The target is a DUF7689 domain-containing protein from an Acidobacteriota bacterium, possibly a single domain of it.

Target sequence: MDISDESEGLDFDPGYIEGLEEEFPNMLSEGYRPTSQPSDKPNCIGWALYDYNQYWDPSMIGVRGYYWPPGAPRNDSLESWTKVFEIHGYQICENAQLESDSEKIATYVTADGVPQHVARQRRSGKWISKLGKGADIEHVTLSAISGELANKASRLKLLPFFFVRSTTP

Starting binder sequence: MLSPEERARRKAELRELLRQIAELEEAHGKANREFVRLMAIVSESPEDSPEARRARAEQKEVKEVMRRTFHEIEDIKDAIDEAFGQ

Folding the sequences together gives this model.
Amino acid sequence: MDISDESEGLDFDPGYIEGLEEEFPNMLSEGYRPTSQPSDKPNCIGWALYDYNQYWDPSMIGVRGYYWPPGAPRNDSLESWTKVFEIHGYQICENAQLESDSEKIATYVTADGVPQHVARQRRSGKWISKLGKGADIEHVTLSAISGELANKASRLKLLPFFFVRSTTP
Amino acid sequence: MLSPEERARRKAELRELLRQIAELEEAHGKANREFVRLMAIVSESPEDSPEARRARAEQKEVKEVMRRTFHEIEDIKDAIDEAFGQ
């Protein structure tokens, strides 16, 4: 019996699944599954930091339903996102290796180095994330998210470093 | 091949682990609802007011509850996969 079938009750529009696989052409071959329905909030960084209710966007500070942590620069730079993770207790580490008593975040950027996506490492070594206004997903490899976006001409590139936090208080 | 008694015992073990997950999911969801309540206080309070600062501090603690319950759920799911997975 496989308890990982928690997504069995999710019923997706076939067009959504087709669009997702076109946007992320490595997903199907690398292995993935959706684990929620799409929703407008949160985005990836909010979700990764356990805010399920706000869209984290430094350009929208003061607008209802939007958030950016005080103390982080109010811009989309990698420096700003790094500060956000540091405020939440993470520090830089050099690899994605699964480690006891630790949790890791992987970060993806555009070709110009602008952060666009984050994923959390599960205990299994797989990765979970919220695809902006799309579904939550679980994916087996970090490269499942990487690659050319068919409709947008942008390409997500995995950063060569990660963020780690102890799971013990 | 498992005996009927062994199958029954393993089924009971799985049900108990699933019950523990359900309790943790309830705690996780309760924390998220508390986060939402605190959002209303922040939204209705003057920026940088004592009320807003207290509500944000409570939100930080609520997110820690959500983080801990997530990892506890993950640990149980991993144990289930080891014991009952293919």
């Amino acid at each position: 019996m496989d308890i990982s079938d928690e997504s069995e009750g999710l019923d997706f529009d076939p067009g959504y699944i087709e669009g997702l696989e076109e946007e992320f052409p490595n997903m199907l071959s690398e292995g993935y599954r959706p684990t929620s329905q799409p929703s407008d909030k949160p985005n990836c960084i909010g979700w990764a930091l356990y805010d399920y209710n706000q869209y984290w966007d430094p350009s929208m500070i003061g607008v209802r339903g939007y958030y950016w942590p005080p103390g982080a620069p109010r811009n989309d730079s990698l420096e700003s996102w790094t500060k956000v993770f540091e405020i939440h207790g993470y520090q830089i580490c050099e690899n994605a290796q699964l480690e006891s008593d630790s949790e890791k975040i992987a970060t993806y950027v555009t070709a110009d180095g602008v952060p666009q996506h984050v994923a959390r490492q599960r205990r299994s070594g797989k990765w979970i994330s919220k695809l902006g206004k799309g579904a939550d997903i679980e994916h087996v490899t970090l490269s499942a998210i990487s690659g050319e976006l068919a409709n947008k001409a942008s390409r997500l590139k995995l950063l060569p470093f990660f963020f780690v936090r102890s799971t013990t208080p | 091949m498992l005996s009927p008694e062994e199958r029954a015992r393993r089924k009971a073990e799985l049900r108990e682990l699933l019950r523990q997950i359900a309790e943790l999911e309830e705690a996780h969801g309760k924390a998220n609802r508390e986060f939402v309540r605190l959002m209303a206080i922040v939204s209705e309070s003057p920026e940088d007011s004592p009320e807003a600062r207290r509500a944000r501090a409570e939100q930080k603690e609520v997110k820690e509850v959500m983080r801990r319950t997530f990892h506890e759920i993950e640990d149980i799911k991993d144990a289930i996969d080891e014991a009952f997975g293919q």

All structures and binding effects described here are computed, and none has been measured.

## Met39Ser

Met39Ser, in the binder's first helix, is predicted to bind far worse than the starting design, which serves as the reference. Methionine rests against the target's loop residues Asn53 and Gln54, whereas the serine variant cannot be placed reliably on the target. In this arrangement, serine may be too short to preserve that packing.

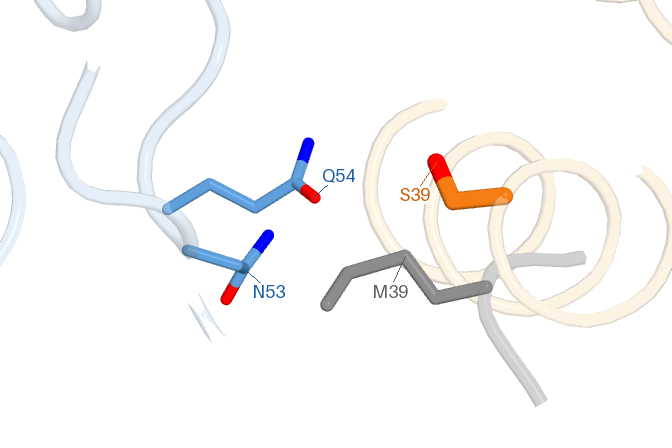
Met39Ser beside target Asn53 and Gln54, with the old side chain gray, the new one orange and the target's residues blue. The close-ups each come from a single predicted structure, whose polar contacts are dashed; some don't hold up in repeat predictions, and the text doesn't count them.

## Glu74Tyr

Glu74Tyr, in the second helix, comes out far behind the reference in the prediction. The glutamate forms a salt bridge with target Arg122, on a strand. With tyrosine no dependable binding geometry emerges, plausibly because a bulky neutral ring cannot replace the negative charge.

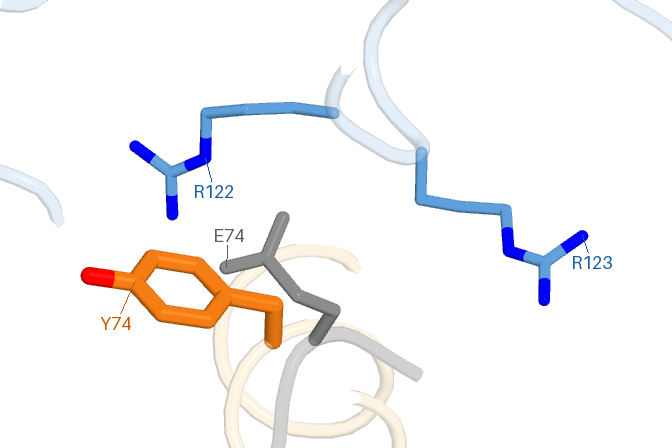
Glu74Tyr, overlaid on the reference pose, with target Arg122 and Arg123.

## Glu74Gln

The more conservative Glu74Gln is also inferior to the reference by the score. Glutamine lies against target Arg123 instead of pairing with Arg122, and the binder adopts a different pose. Since glutamine keeps nearly the same shape, the result suggests that the charge itself matters.

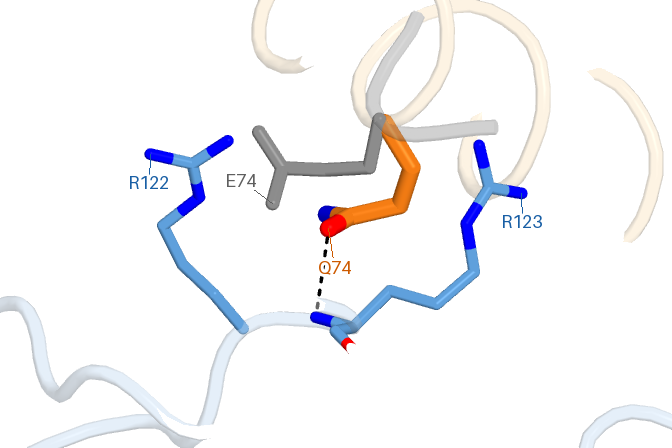
Glu74Gln with target Arg122 and Arg123.

## Lys77Arg

With Lys77Arg, further along the second helix, the prediction is essentially level with the reference. Lysine forms a salt bridge with target Glu6 but also sits near the positive Arg122. Arginine loses the bridge and retains the like-charge neighbour, so the Glu6 pairing appears to contribute little.

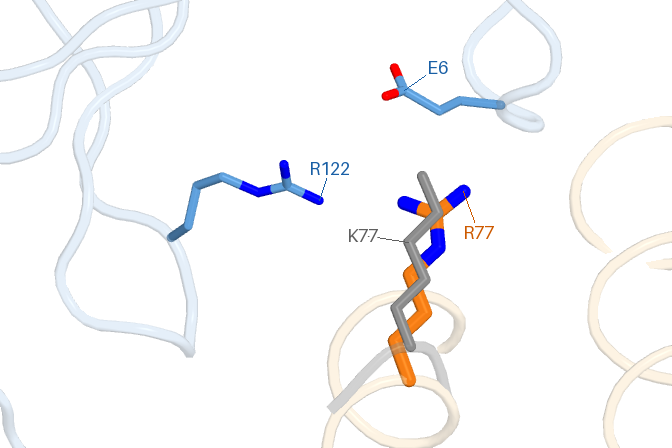
Lys77Arg with target Glu6 and Arg122.

## Glu74Lys

The Glu74Lys variant is predicted to bind much worse than the reference. A positive side chain replaces the acidic partner of target Arg122, and the binder's placement becomes uncertain. Repulsion may add to the damage, but the loss common to tyrosine, glutamine and lysine is the salt bridge.

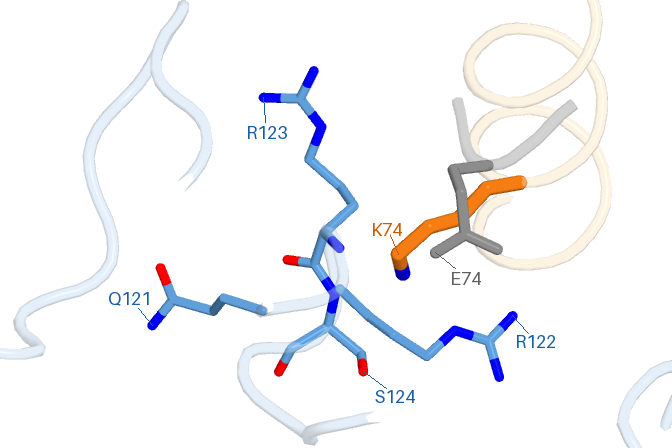
Glu74Lys, overlaid on the reference pose, with target Gln121, Arg122, Arg123 and Ser124.

## Phe70Met

Phe70Met, in the second helix, falls far behind the reference in the prediction. Phenylalanine nestles against target Tyr50 and Ile128, while methionine yields no trustworthy model of the complex. Both are hydrophobic, so the site probably needs the broad, rigid face of a ring.

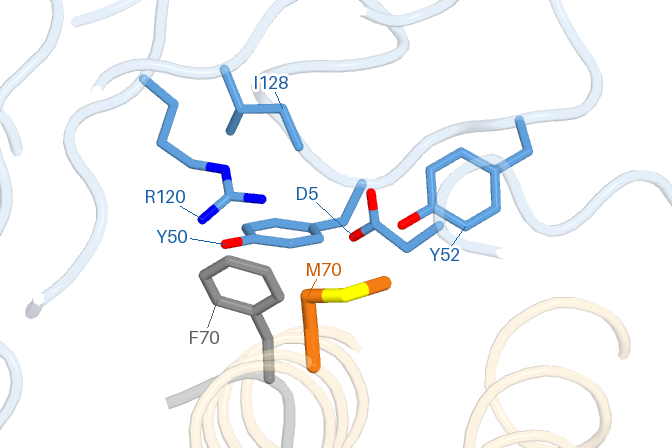
Phe70Met with target Asp5, Tyr50, Tyr52, Arg120 and Ile128.

## Asn32Lys

By the score, Asn32Lys in the first helix is far inferior to the reference. Asparagine touches target Tyr52 and hydrogen-bonds to Asn53; with lysine, the binding mode is unresolved. A compact amide, able both to donate and to accept hydrogen bonds, likely suits this polar loop better than a long cation.

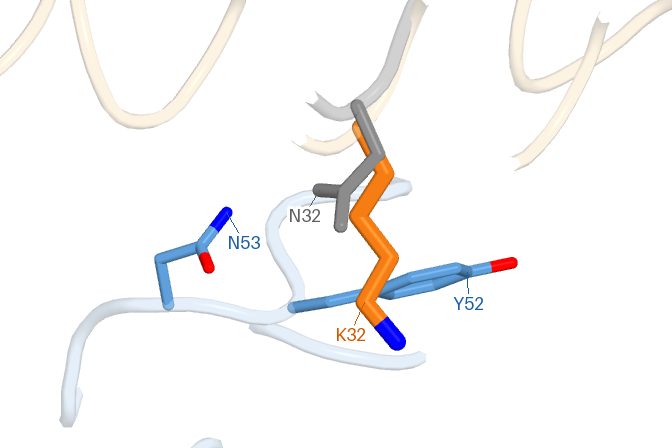
Asn32Lys, overlaid on the reference pose, with target Tyr52 and Asn53.

## Phe35Asp

Phe35Asp, a turn further along, is predicted to bind worse than the reference. The ring lies against target Asp51 and Asn53, whereas aspartate brings a negative charge close to Asp51. The pose shifts: binder Lys63 trades its hydrogen bond to target His88 for one to the Tyr50 backbone, and binder Lys11 and Val36 reach target Met1 and Asn53, respectively. These gains seem insufficient to offset lost packing and likely repulsion.

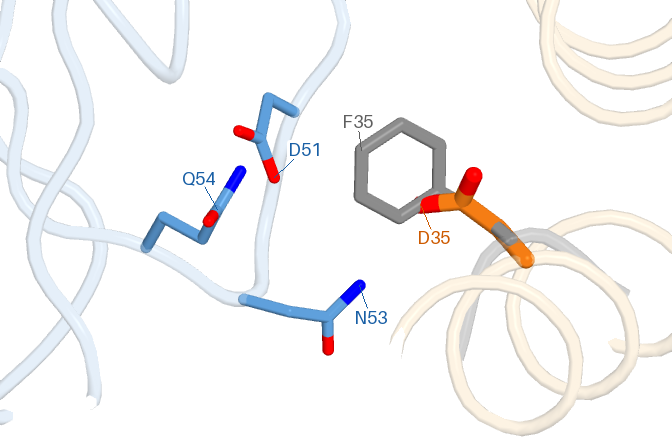
Phe35Asp with target Asp51, Asn53 and Gln54.

## His71Lys

His71Lys, in the second helix, leaves the design behind the reference in the prediction. Histidine hydrogen-bonds to target Glu103 and fits against it and Thr167. Lysine could in principle pair with that glutamate, yet the variant has no well-defined docking position, suggesting that the ring's shape and bonding geometry matter more than added charge.

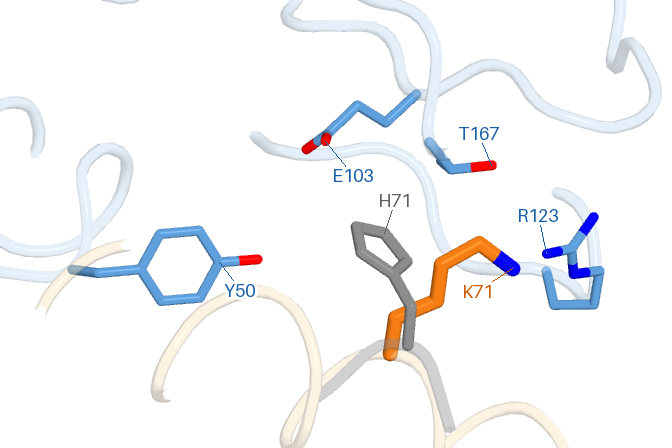
His71Lys, overlaid on the reference pose, with target Tyr50, Glu103, Arg123 and Thr167.

## Asp75Ala

Asp75Ala, also in the second helix, is inferior to the reference by the score. Aspartate forms a salt bridge with Arg123 in a target loop; alanine only grazes that arginine, and the pose shifts. As at position 74, an acid seems to help hold the helix against this basic patch.

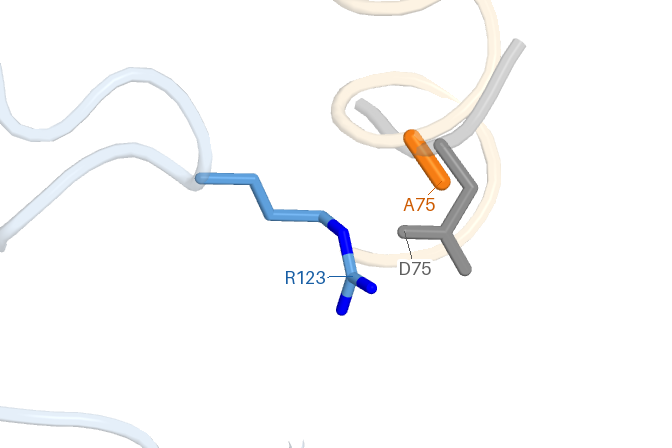
Asp75Ala with target Arg123.

## His28Tyr

The first-helix change His28Tyr is predicted to bind far worse than the reference. Histidine both leans on target Tyr52 and hydrogen-bonds to it, but the tyrosine variant gives no credible pose. The larger ring may crowd the loop or put its polar group in the wrong place.

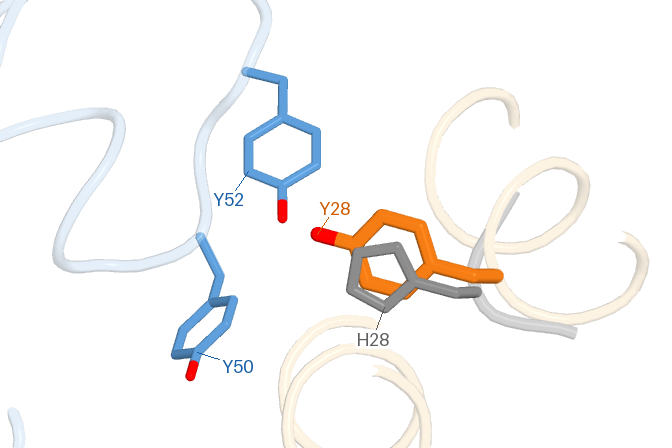
His28Tyr, overlaid on the reference pose, with target Tyr50 and Tyr52.

## Lys63Phe

Lys63Phe, in the second helix, comes out far ahead in the prediction and becomes the new reference. Lysine touches target Tyr50 and hydrogen-bonds to His88. Phenylalanine gives up that bond but settles against Leu49, Tyr50 and His88, a largely nonpolar and aromatic surface that plausibly suits a ring better than a charged chain.

The pose shifts as well. Binder His28 moves its hydrogen bond from target Tyr52 to the Tyr50 backbone, and binder Asn32 gains packing and a hydrogen bond with target Asp51. Binder Phe35 and Met39 leave target Asp51 and Gln54, respectively. Some of the benefit may come from this reseating.

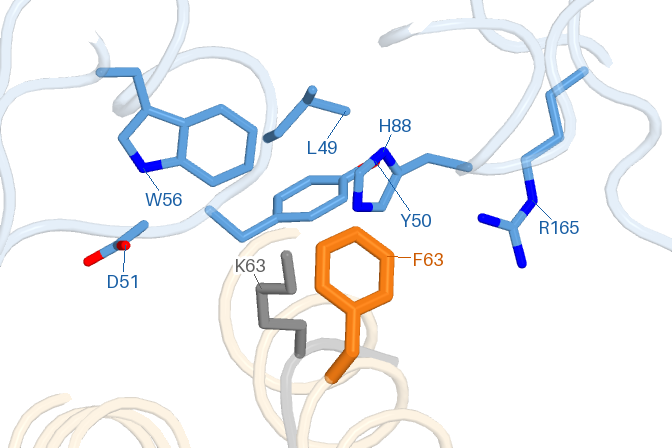
Lys63Phe with target Leu49, Tyr50, Asp51, Trp56, His88 and Arg165.

## Leu2Met

Leu2Met, in the binder's N-terminal loop, is about equal by the score to the Phe63 reference and is not retained. Neither side chain makes a persistent contact with the target, which is consistent with the lack of effect.

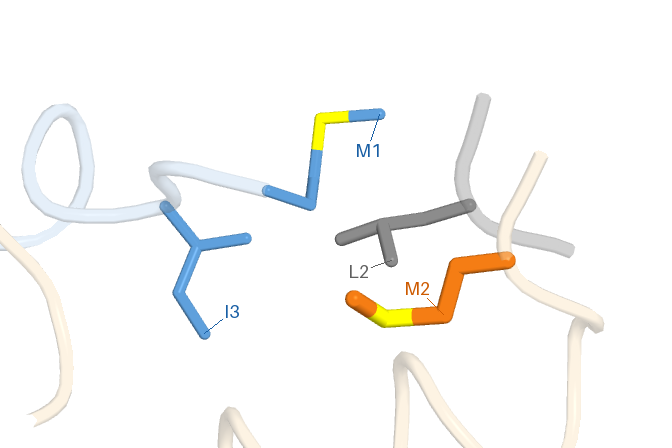
Leu2Met with target Met1 and Ile3.

## Phe70Tyr

The Phe70Tyr variant is predicted to bind about as well as the reference, which keeps its phenylalanine. In the shifted pose, either ring sits against target Trp47, Tyr50 and Arg120. Elsewhere, binder His28 gains contact with target Tyr50, while binder Asp81 loses salt bridges to Arg33 and Arg122 but also its unfavourable proximity to Glu138. Together with the earlier methionine variant, this suggests that the ring matters and a hydroxyl is tolerated.

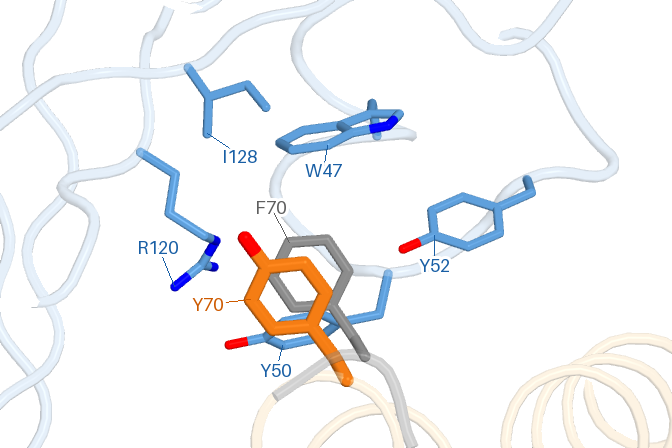
Phe70Tyr with target Trp47, Tyr50, Tyr52, Arg120 and Ile128.

## Met39Ser in the Phe63 background

Made on the current reference, Met39Ser is superior by the score and is carried forward alongside Phe63. Methionine now rests on target Tyr67; serine keeps that contact and adds a hydrogen bond to Gln54. Binder Phe35 gains contact with target Trp56, and binder Val42 and Arg56 reach Pro70, while binder Asp81 moves away from target Arg33 and Glu138.

The same change was heavily penalized in the starting design. The likely difference is the pose: once Phe63 has reseated the binder, a small polar residue may let the helices approach the target more closely.

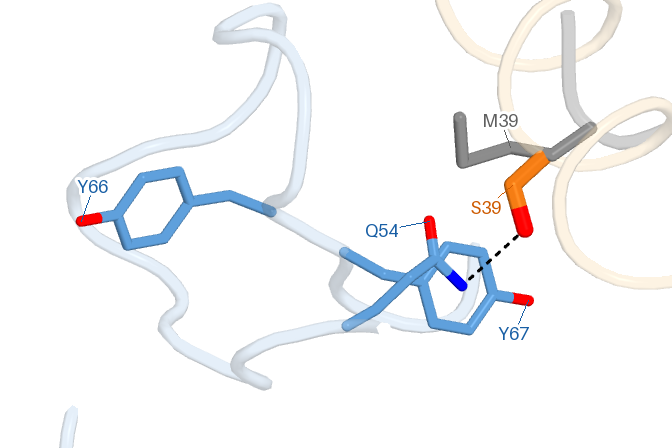
Met39Ser with target Gln54, Tyr66 and Tyr67.

## Asp78Arg

Asp78Arg, in the second helix, draws level with the reference in the prediction and is not adopted. Aspartate forms a salt bridge with target Arg122, whereas arginine lies along Arg123 and hydrogen-bonds to its backbone. Binder Lys77 comes near the like-charged Arg122, and binder His71 loses a hydrogen bond to target Arg120. The new contacts may compensate, though the contacts alone do not show why the charge reversal costs so little.

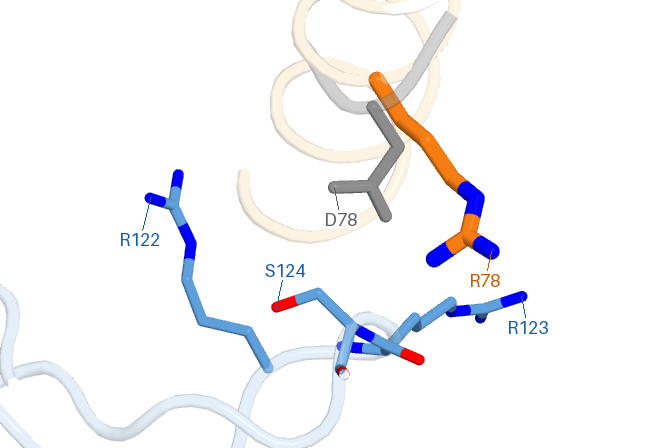
Asp78Arg with target Arg122, Arg123 and Ser124.

## The resulting design and the target's preferences

The best design carries Lys63Phe and Met39Ser. It is predicted to bind far better than the starting design, and its interface is modelled with confidence.

Final binder sequence: MLSPEERARRKAELRELLRQIAELEEAHGKANREFVRLSAIVSESPEDSPEARRARAEQKEVFEVMRRTFHEIEDIKDAIDEAFGQ

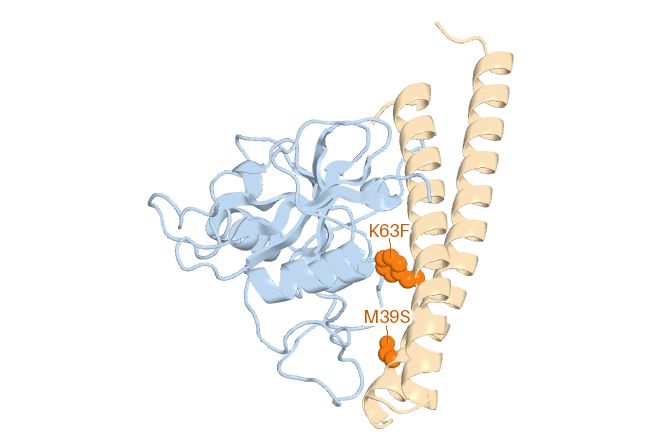
The final complex, with the target pale blue, the binder pale orange and the side chains that differ from the start as orange spheres.

The predictions favor aromatic side chains around target Tyr50: phenylalanine at binder position 63, against Leu49 and His88, and phenylalanine or tyrosine at 70, against Trp47 and Arg120. Along the target's Tyr50 to Gln54 loop, they favor the binder's hydrogen-bonding His28 and Asn32 and the ring of Phe35. Serine at 39 is preferred only in the Phe63 background. The second helix does best with histidine at 71, facing target Glu103, and acids at 74 and 75, facing Arg122 and Arg123. Binder Glu64 and Arg67 also form salt bridges, with target Arg165 and Glu103 respectively, but their importance is untested.

The changes to avoid, on these predictions, are removing either acid at 74 or 75, putting an acid at 35 beside target Asp51, replacing the ring at 70 with a flexible chain, and installing tyrosine at 28 or lysine at 32 or 71. These penalties are all computed in the starting background, and position 39 shows that a preference can reverse when the pose moves. Positions 2, 77 and 78 tolerate the changes tried, without predicted gain.